User: The target is a phosphotyrosine protein phosphatase I domain-containing protein from Mycobacteriales.

Target sequence: MVLRHSTTDLSGHVGRPPSADRVRNTHTEPVNILVVCTGNICRSPIAQRMLEQRSSALGLGWTVSSAGTRAMNGHDMHPESARALRALGLDPLPFASRFLTPPLIADSDLVLCLARDHRAAARQLAPIRWRTIITLREAGLDPAVSADRNAASLDIADPLGKPAAEFDRAAAEIAEAIDAAIPVISGGL

Starting binder: GLTKEEIREILKQKAKKEKNKLTDEFFDIIDKLDPKDPKDKKEIERLLAILKARLKAIEEKYEQ

Predicted complex (target, then binder):
């Protein structure tokens, strides 16, 4: 299994074979995570900032970015998302929304989607990457346990157009999903 | 009454819903295959080609 082309490393990590091809788990480069929602203004900016904070706090060396399946480039995150982040002690700036494109997927090691519809859209853009395009909630599941990959419970609901409390709910759900995902993602790297 | 733009948006949402359902169904099958197994790798490639063609057909269905 390969997130990208990789080879085996003698440090005890799974890696690339001894051919001329690339290897994983022996990279000196940071792991690149792309977070995806619809607009790249409500959910994925929150997830991006939380992942950046956790990566820094745990010394994981991750690079995190985000994009939206129907985003406009260059927009601020939603003011209620910024408020929710600040309430958690996180800095929402700098930020500018981005439209999801195949090059953004190609430049990433892992794509974390806030809902199944985002996963489907990203997989349509880069079908050969399907194993590394998953929902955030899937990323926290034990890989040894069979799970319904189409369950509605995998979605983190869109707070757009709803009261401020819905942005707080979304932030709490994102935080929970991230904290479940980190041991799985970091243990499998 | 509905405008031309509103009708176009309804059709786009129907196409998106149909494409996403089909995508999820195909990857539910593909996820059970082992890409390191040469037989399964060939089957995955076949399934991806079919998915691409069916997604295009859905787009064309809703453009008219």
């Amino acid at each position: 299994m390969v997130l990208r082309h990789s080879t085996t490393d003698l440090s005890g990590h799974v890696g690339r074979p001894p051919s001329a091809d690339r290897v994983r788990n022996t990279h000196t480069e940071p792991v690149n995570i792309l977070v995806v929602c619809t607009g790249n203004i409500c959910r994925s900016p929150i997830a991006q900032r939380m992942l950046e904070q956790r990566s820094s706090a745990l010394g994981l060396g991750w690079t995190v970015s985000s994009a939206g399946t129907r985003a406009m480039n260059g927009h601020d995150m939603h003011p209620e998302s910024a408020r929710a982040l600040r309430a958690l002690g996180l800095d929402p700036l700098p930020f500018a929304s981005r439209f999801l494109t195949p090059p953004l997927i190609a430049d990433s090691d892992l794509v974390l989607c806030l809902a199944r519809d985002h996963r489907a859209a990203a997989r349509q853009l880069a079908p050969i990457r399907w194993r590394t395009i998953i929902t955030l909630r899937e990323a926290g599941l034990d890989p040894a346990v069979s799970a319904d990959r189409n369950a509605a419970s995998l979605d983190i609901a869109d707070p757009l157009g709803k009261p401020a409390a819905e942005f707080d709910r979304a932030a709490a759900e994102i935080a929970e999903a991230i904290d479940a995902a980190i041991p799985v993602i970091s243990g499998g790297l | 009454g509905l405008t031309k733009e509103e009708i176009r948006e309804i059709l786009k949402q129907k196409a998106k819903k149909e494409k996403n359902k089909l995508t999820d169904e195909f990857f539910d099958i593909i996820d059970k295959l082992d890409p390191k197994d040469p037989k399964d790798k060939k089957e995955i490639e076949r399934l991806l080609a079919i998915l691409k063609a069916r997604l295009k057909a859905i787009e064309e269905k809703y453009e008219q």

Reply: All structures and binding effects here are computed predictions, not measurements.

User: The first step is Phe27Met. The binder's Phe27 rests against the target's Arg123, Pro127 and Trp130. What happens?

Reply: The variant is predicted to bind far worse, and cannot be placed reliably on the target. A flexible methionine probably cannot replace the broad, flat ring that spans these residues. The starting design remains the baseline.

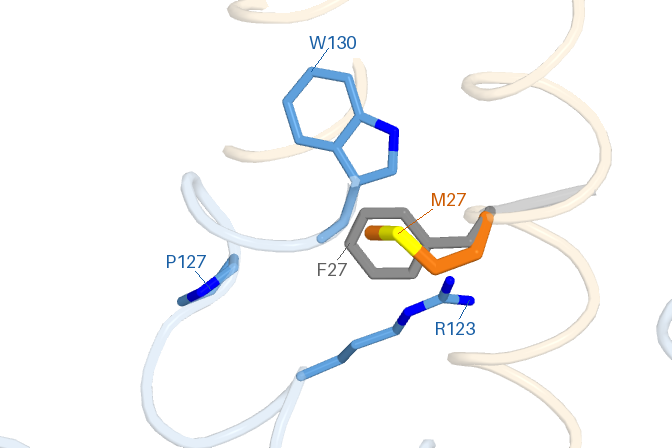
Phe27Met beside Arg123, Pro127 and Trp130, with the old side chain gray, the new one orange and target residues blue. Throughout, dashed lines are the polar contacts of just the one model drawn; the description keeps to bonds found in a majority of the models.

User: What about Asn20Leu + Leu55Phe? Asn20 hydrogen-bonds to the target's Asp117 and Gln124 and lies against Ala120, while Leu55 only grazes Gln124.

Reply: This is expected to be a much weaker binder, with no dependable bound structure. Leucine's side chain cannot form those hydrogen bonds, a plausible cause, though the bulkier phenylalanine may contribute.

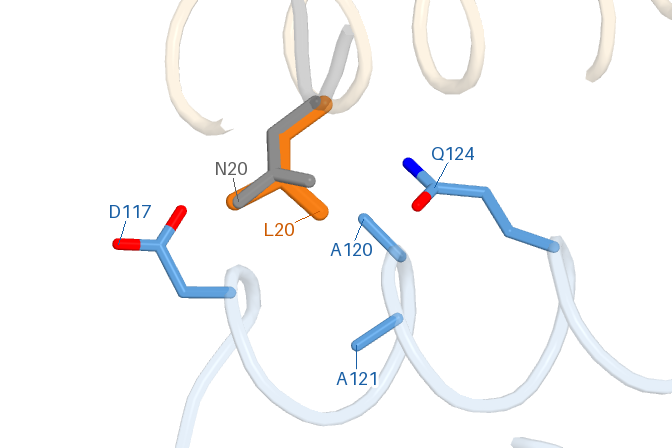
Asn20Leu, overlaid on the baseline pose near target Asp117, Ala120, Ala121 and Gln124.

User: Next is Asp28Leu + Ile30Gln. Asp28 just reaches the target's Asn150, and Ile30 sits against its Trp130.

Reply: The pair is predicted to bind worse, and its placement is uncertain. Polar glutamine may cover the tryptophan ring less well than isoleucine, but the two effects cannot be separated.

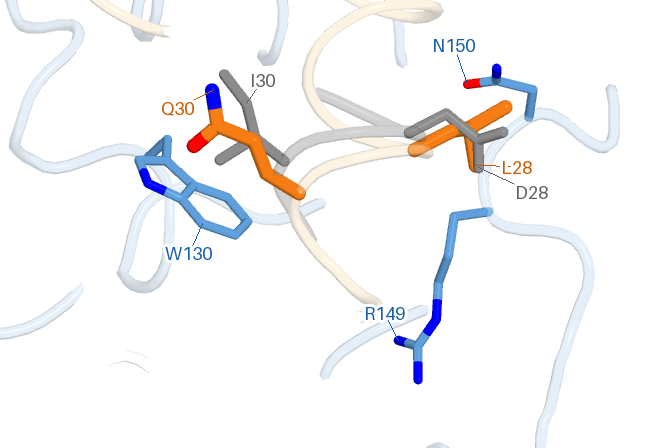
Asp28Leu + Ile30Gln with target Trp130, Arg149 and Asn150.

User: And Leu48Ile + Glu59Asp, in the binder's second helix? Leu48 brushes the target's Pro127, and Glu59 has no lasting contact.

Reply: A much stronger binder is expected, and both replacements enter the baseline. Ile48 fits against the target's Pro127 and Trp130, and the binder's Lys52 now meets Pro127 too. Isoleucine branches closer to the backbone, which may suit this nonpolar loop. Asp59 has no steady partner, although neither replacement is tested alone.

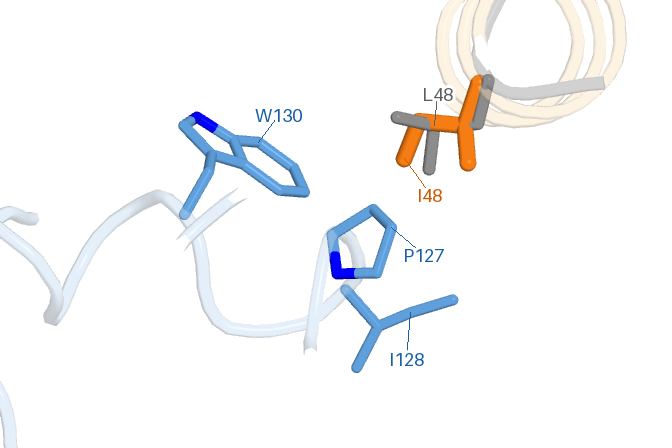
Leu48Ile with target Pro127, Ile128 and Trp130.

User: With Ile48 now against the target's Pro127 and Trp130, what does Ile48Ala do?

Reply: It is predicted to bind far worse. Ala48 keeps Pro127 but loses Trp130, suggesting that a methyl group is too short to fill the space. A new backbone hydrogen bond between the binder's Asp31 and the target's Arg131 does not compensate.

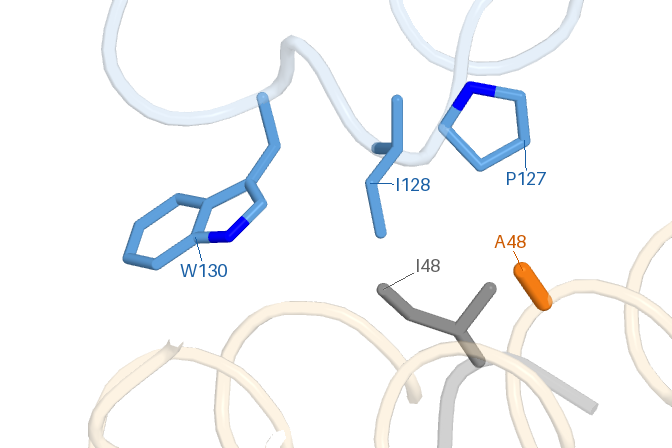
Ile48Ala with target Pro127, Ile128 and Trp130.

User: How does Ile30Met + Ile48Trp fare? Both isoleucines touch the target's Trp130, and Ile48 also meets its Pro127.

Reply: This variant is expected to be a much weaker binder. Met30 still touches Trp130, and Trp48 reaches the target's Pro127, Ile128 and Trp130, but the binder's Lys52 loses Pro127. The large ring may crowd the site, or methionine may fit poorly. Touching more residues need not mean fitting better.

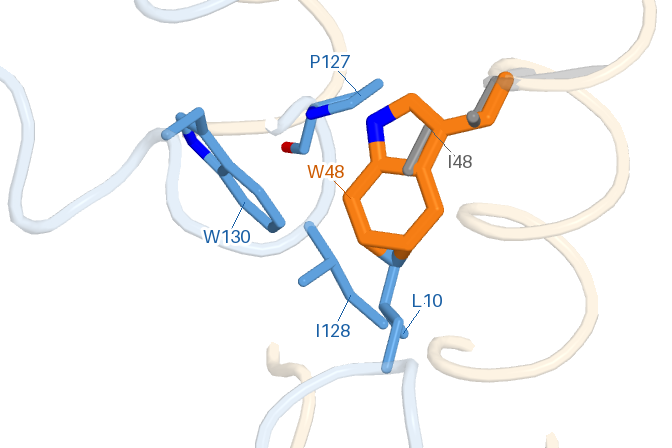
Ile48Trp in the variant's pose, with target Leu10, Pro127, Ile128 and Trp130.

User: The binder's Asp31 hydrogen-bonds to the target's Trp130. What about Asp31Asn?

Reply: It is predicted to bind worse. Asn31 lies against Trp130 without the hydrogen bond. The two side chains are similar in size, so the charged carboxylate is probably the better acceptor for the tryptophan's ring NH.

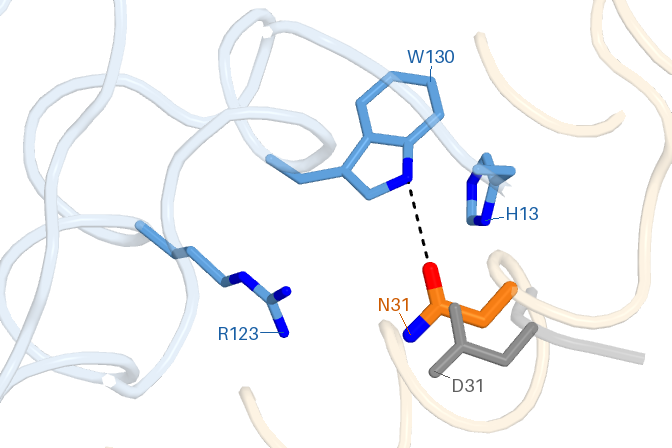
Asp31Asn with target His13, Arg123 and Trp130.

User: Next is Phe27Glu + Asp31Leu. Phe27 covers the target's Arg123, Pro127 and Trp130, and Asp31 has that hydrogen bond.

Reply: The expectation is a far weaker binder, and no reliable complex emerges. Glutamate puts a charge on a largely nonpolar patch, while leucine removes a hydrogen-bond acceptor. Either could be responsible.

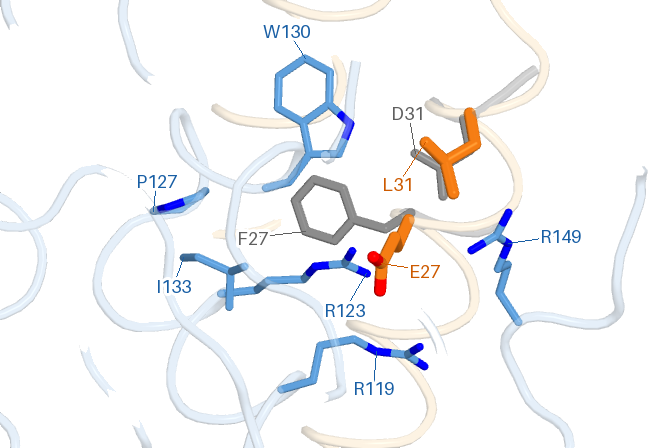
Phe27Glu + Asp31Leu, overlaid on the baseline pose near target residues including Arg123, Pro127 and Trp130.

User: What of Ile30Leu + Asp31Met? Both original residues engage the target's Trp130, by nonpolar contact and a hydrogen bond respectively.

Reply: This design is predicted to bind much worse, with no trustworthy placement. Methionine is unlikely to reproduce aspartate's hydrogen bond, and leucine's different branching may add to the loss.

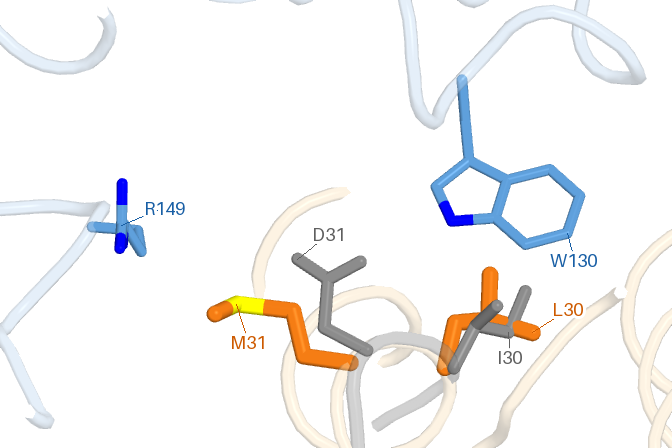
Ile30Leu + Asp31Met, overlaid on the baseline pose near target Trp130 and Arg149.

User: In the loop between the binder's helices, Pro35 leans on the target's Arg131. What does Pro35Gly do?

Reply: It is predicted to bind better and becomes the baseline. Gly35 has no steady contact itself, but the neighbouring Asp34 now touches the target's Trp130 and forms a salt bridge with Arg131. Trading rigid proline for flexible glycine may let the loop settle more comfortably.

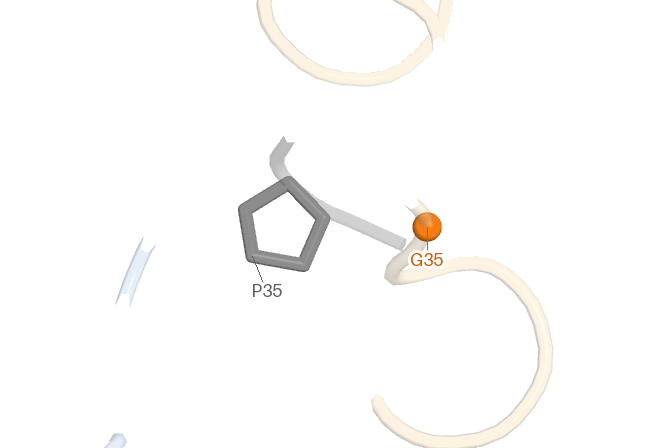
Pro35Gly in the variant's pose, with no target residue near enough to draw.

User: Then what about Asp34Ile, given Asp34's contact with the target's Trp130 and salt bridge to its Arg131?

Reply: Predicted binding is about the same, so the baseline keeps Asp34. Ile34 only skims Arg131. The salt bridge therefore seems dispensable, and probably does not explain the previous step's gain.

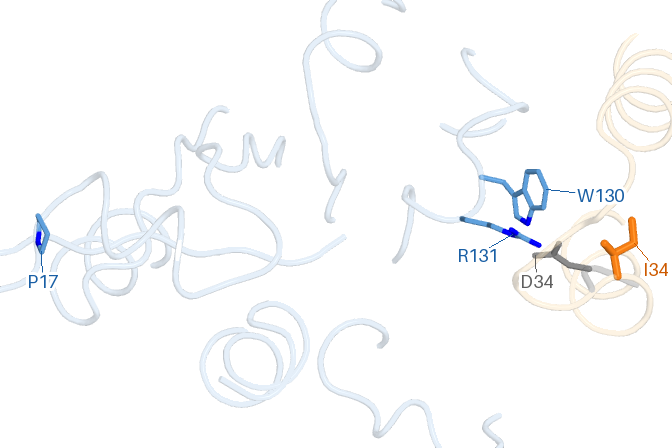
Asp34Ile with target Pro17, Trp130 and Arg131.

User: Glu45, in the binder's second helix, hardly touches the target's Ile128. And Glu45Phe?

Reply: No real change in binding is expected, and Glu45 stays. Phenylalanine also just grazes Ile128, so this position may be too peripheral for a nonpolar ring to help.

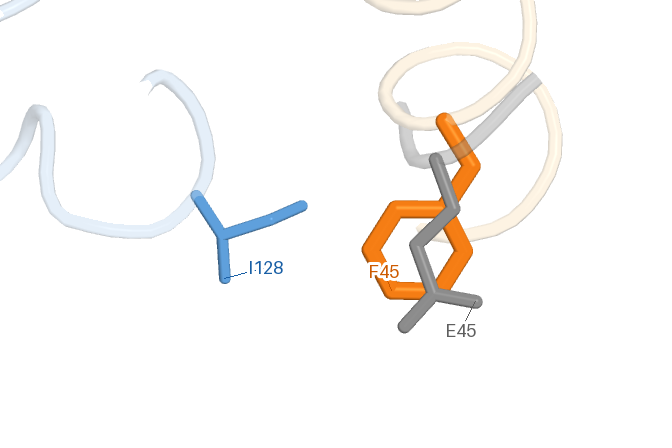
Glu45Phe with target Ile128.

User: Next is Asp24Thr + Asp31Leu. Asp24 forms a salt bridge with the target's Arg119, and Asp31 hydrogen-bonds to its Trp130.

Reply: The result is expected to be a far weaker binder, whose position on the target is unresolved. Losing both carboxylates probably costs both interactions on this arginine-rich surface, though each replacement's share is unknown.

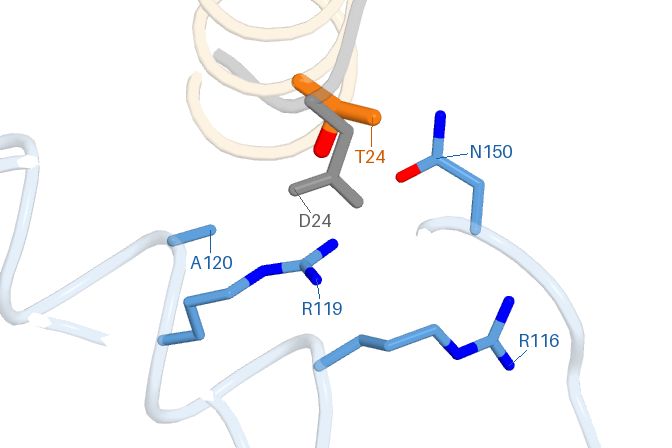
Asp24Thr, overlaid on the baseline pose near target Arg116, Arg119, Ala120 and Asn150.

User: What does Gln13Glu do? Gln13, in the binder's first helix, brushes the target's Arg70.

Reply: It is predicted to bind about equally well and is not carried forward. Glu13 remains at the fringe of Arg70 without forming a salt bridge, so a nearby opposite charge is apparently not enough.

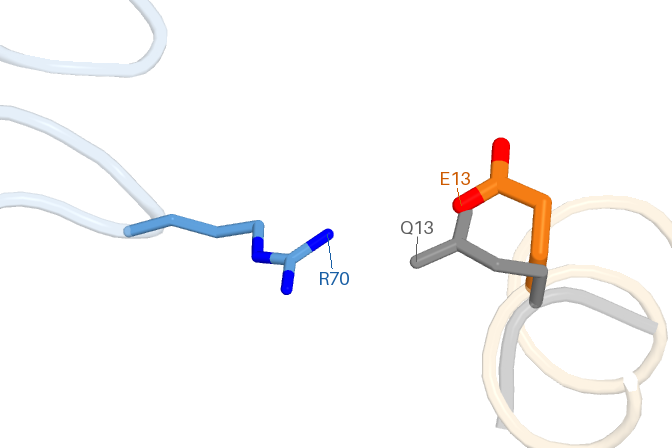
Gln13Glu with target Arg70.

User: And Lys12Tyr? Lys12 lies near the target's similarly charged Arg70 in the starting design, but has no steady contact in the baseline.

Reply: This is expected to be a stronger binder, and it becomes the baseline. Tyr12 lies against Arg70, and the binder's Asp28 gains a hydrogen bond to the target's Asn150. An aromatic ring is a natural partner for arginine's flat, positive end, and removing lysine's charge may also help.

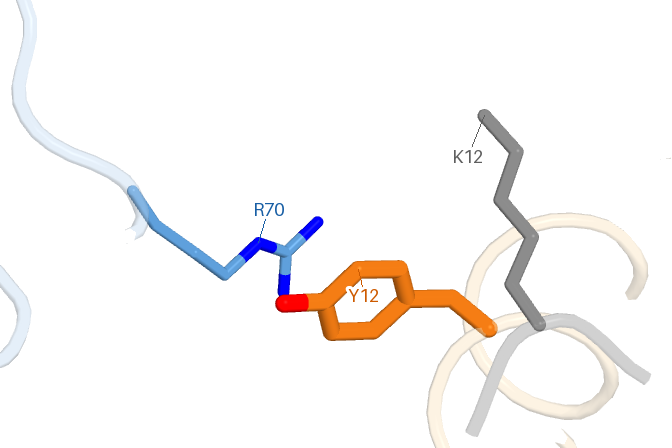
Lys12Tyr with target Arg70.

User: The binder's Lys16 makes glancing contact with the target's Asp117. What about Lys16Glu?

Reply: Predicted binding is essentially unchanged, so Lys16 stays. The binder shifts on the target and Glu16 finds no steady partner, suggesting that the original contact contributes little.

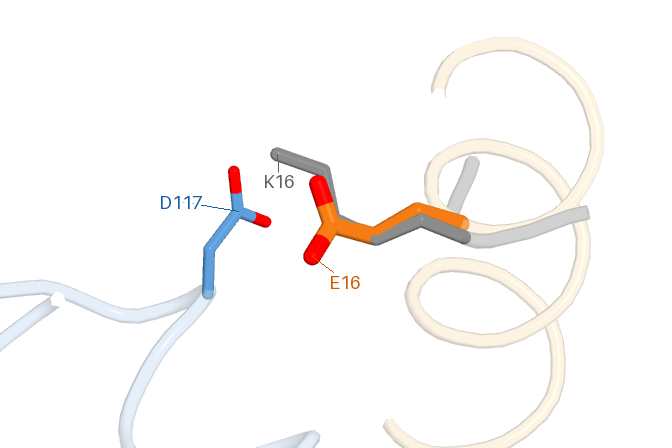
Lys16Glu with target Asp117.

User: How about Ile30Met + Ile48Ala? In this baseline, Ile30 touches the target's Trp130, and Ile48 its Pro127 and Ile128.

Reply: The pair is predicted to bind far worse. The binder shifts, with Met30 still on Trp130 and Ala48 touching only Pro127, while its Lys16 gains a salt bridge to the target's Asp117. Ile48Ala alone causes a large predicted loss in an earlier step, so it could account for this one. Methionine's part remains unclear.

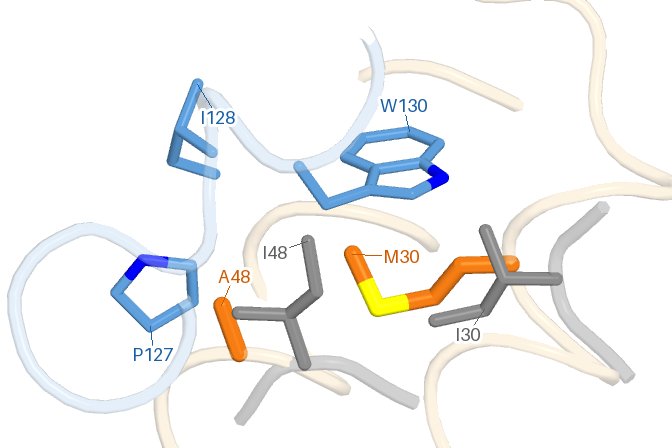
Ile30Met + Ile48Ala with target Pro127, Ile128 and Trp130.

User: Which design ranks best overall, and what does this target want from a binder?

Reply: The best carries Lys12Tyr + Pro35Gly + Leu48Ile + Glu59Asp. It is expected to be a much stronger binder than the start, and its interface is modelled with confidence.

Final binder: GLTKEEIREILYQKAKKEKNKLTDEFFDIIDKLDGKDPKDKKEIERLIAILKARLKAIDEKYEQ

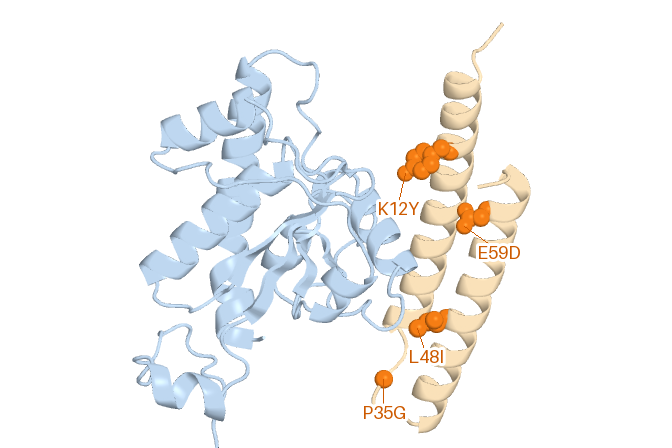
The final complex, with the target pale blue, the binder pale orange and side chains that differ from the start as orange spheres.

The predictions favor a closely fitted nonpolar cover for the target's loop at Pro127, Ile128 and Trp130. The binder supplies an aromatic ring at Phe27 and branched side chains at Ile30, Ile44 and Ile48, supported by Lys52. Position 48 appears particular about size and shape: alanine is disfavored, as is tryptophan when paired with Met30.

Around that patch, they favor well-placed polar partners. The binder's Asp31 hydrogen-bonds to target Trp130, and even asparagine falls short there. Its Asp24 pairs with target Arg119, and its Asn20 with target Asp117 and Gln124, although the evidence for needing these two comes from combined replacements. The binder's Lys19, Thr23 and Leu55 also meet Gln124. At the edges, the predictions prefer tyrosine at binder position 12, joining Glu9 at target Arg70, and glycine at loop position 35.

The replacements tried at binder positions 13, 16, 34 and 45 make little predicted difference. The changes to avoid, by these predictions, are removing the ring at 27, shrinking 48, and giving up the polar interactions at 31 and probably at 20 and 24.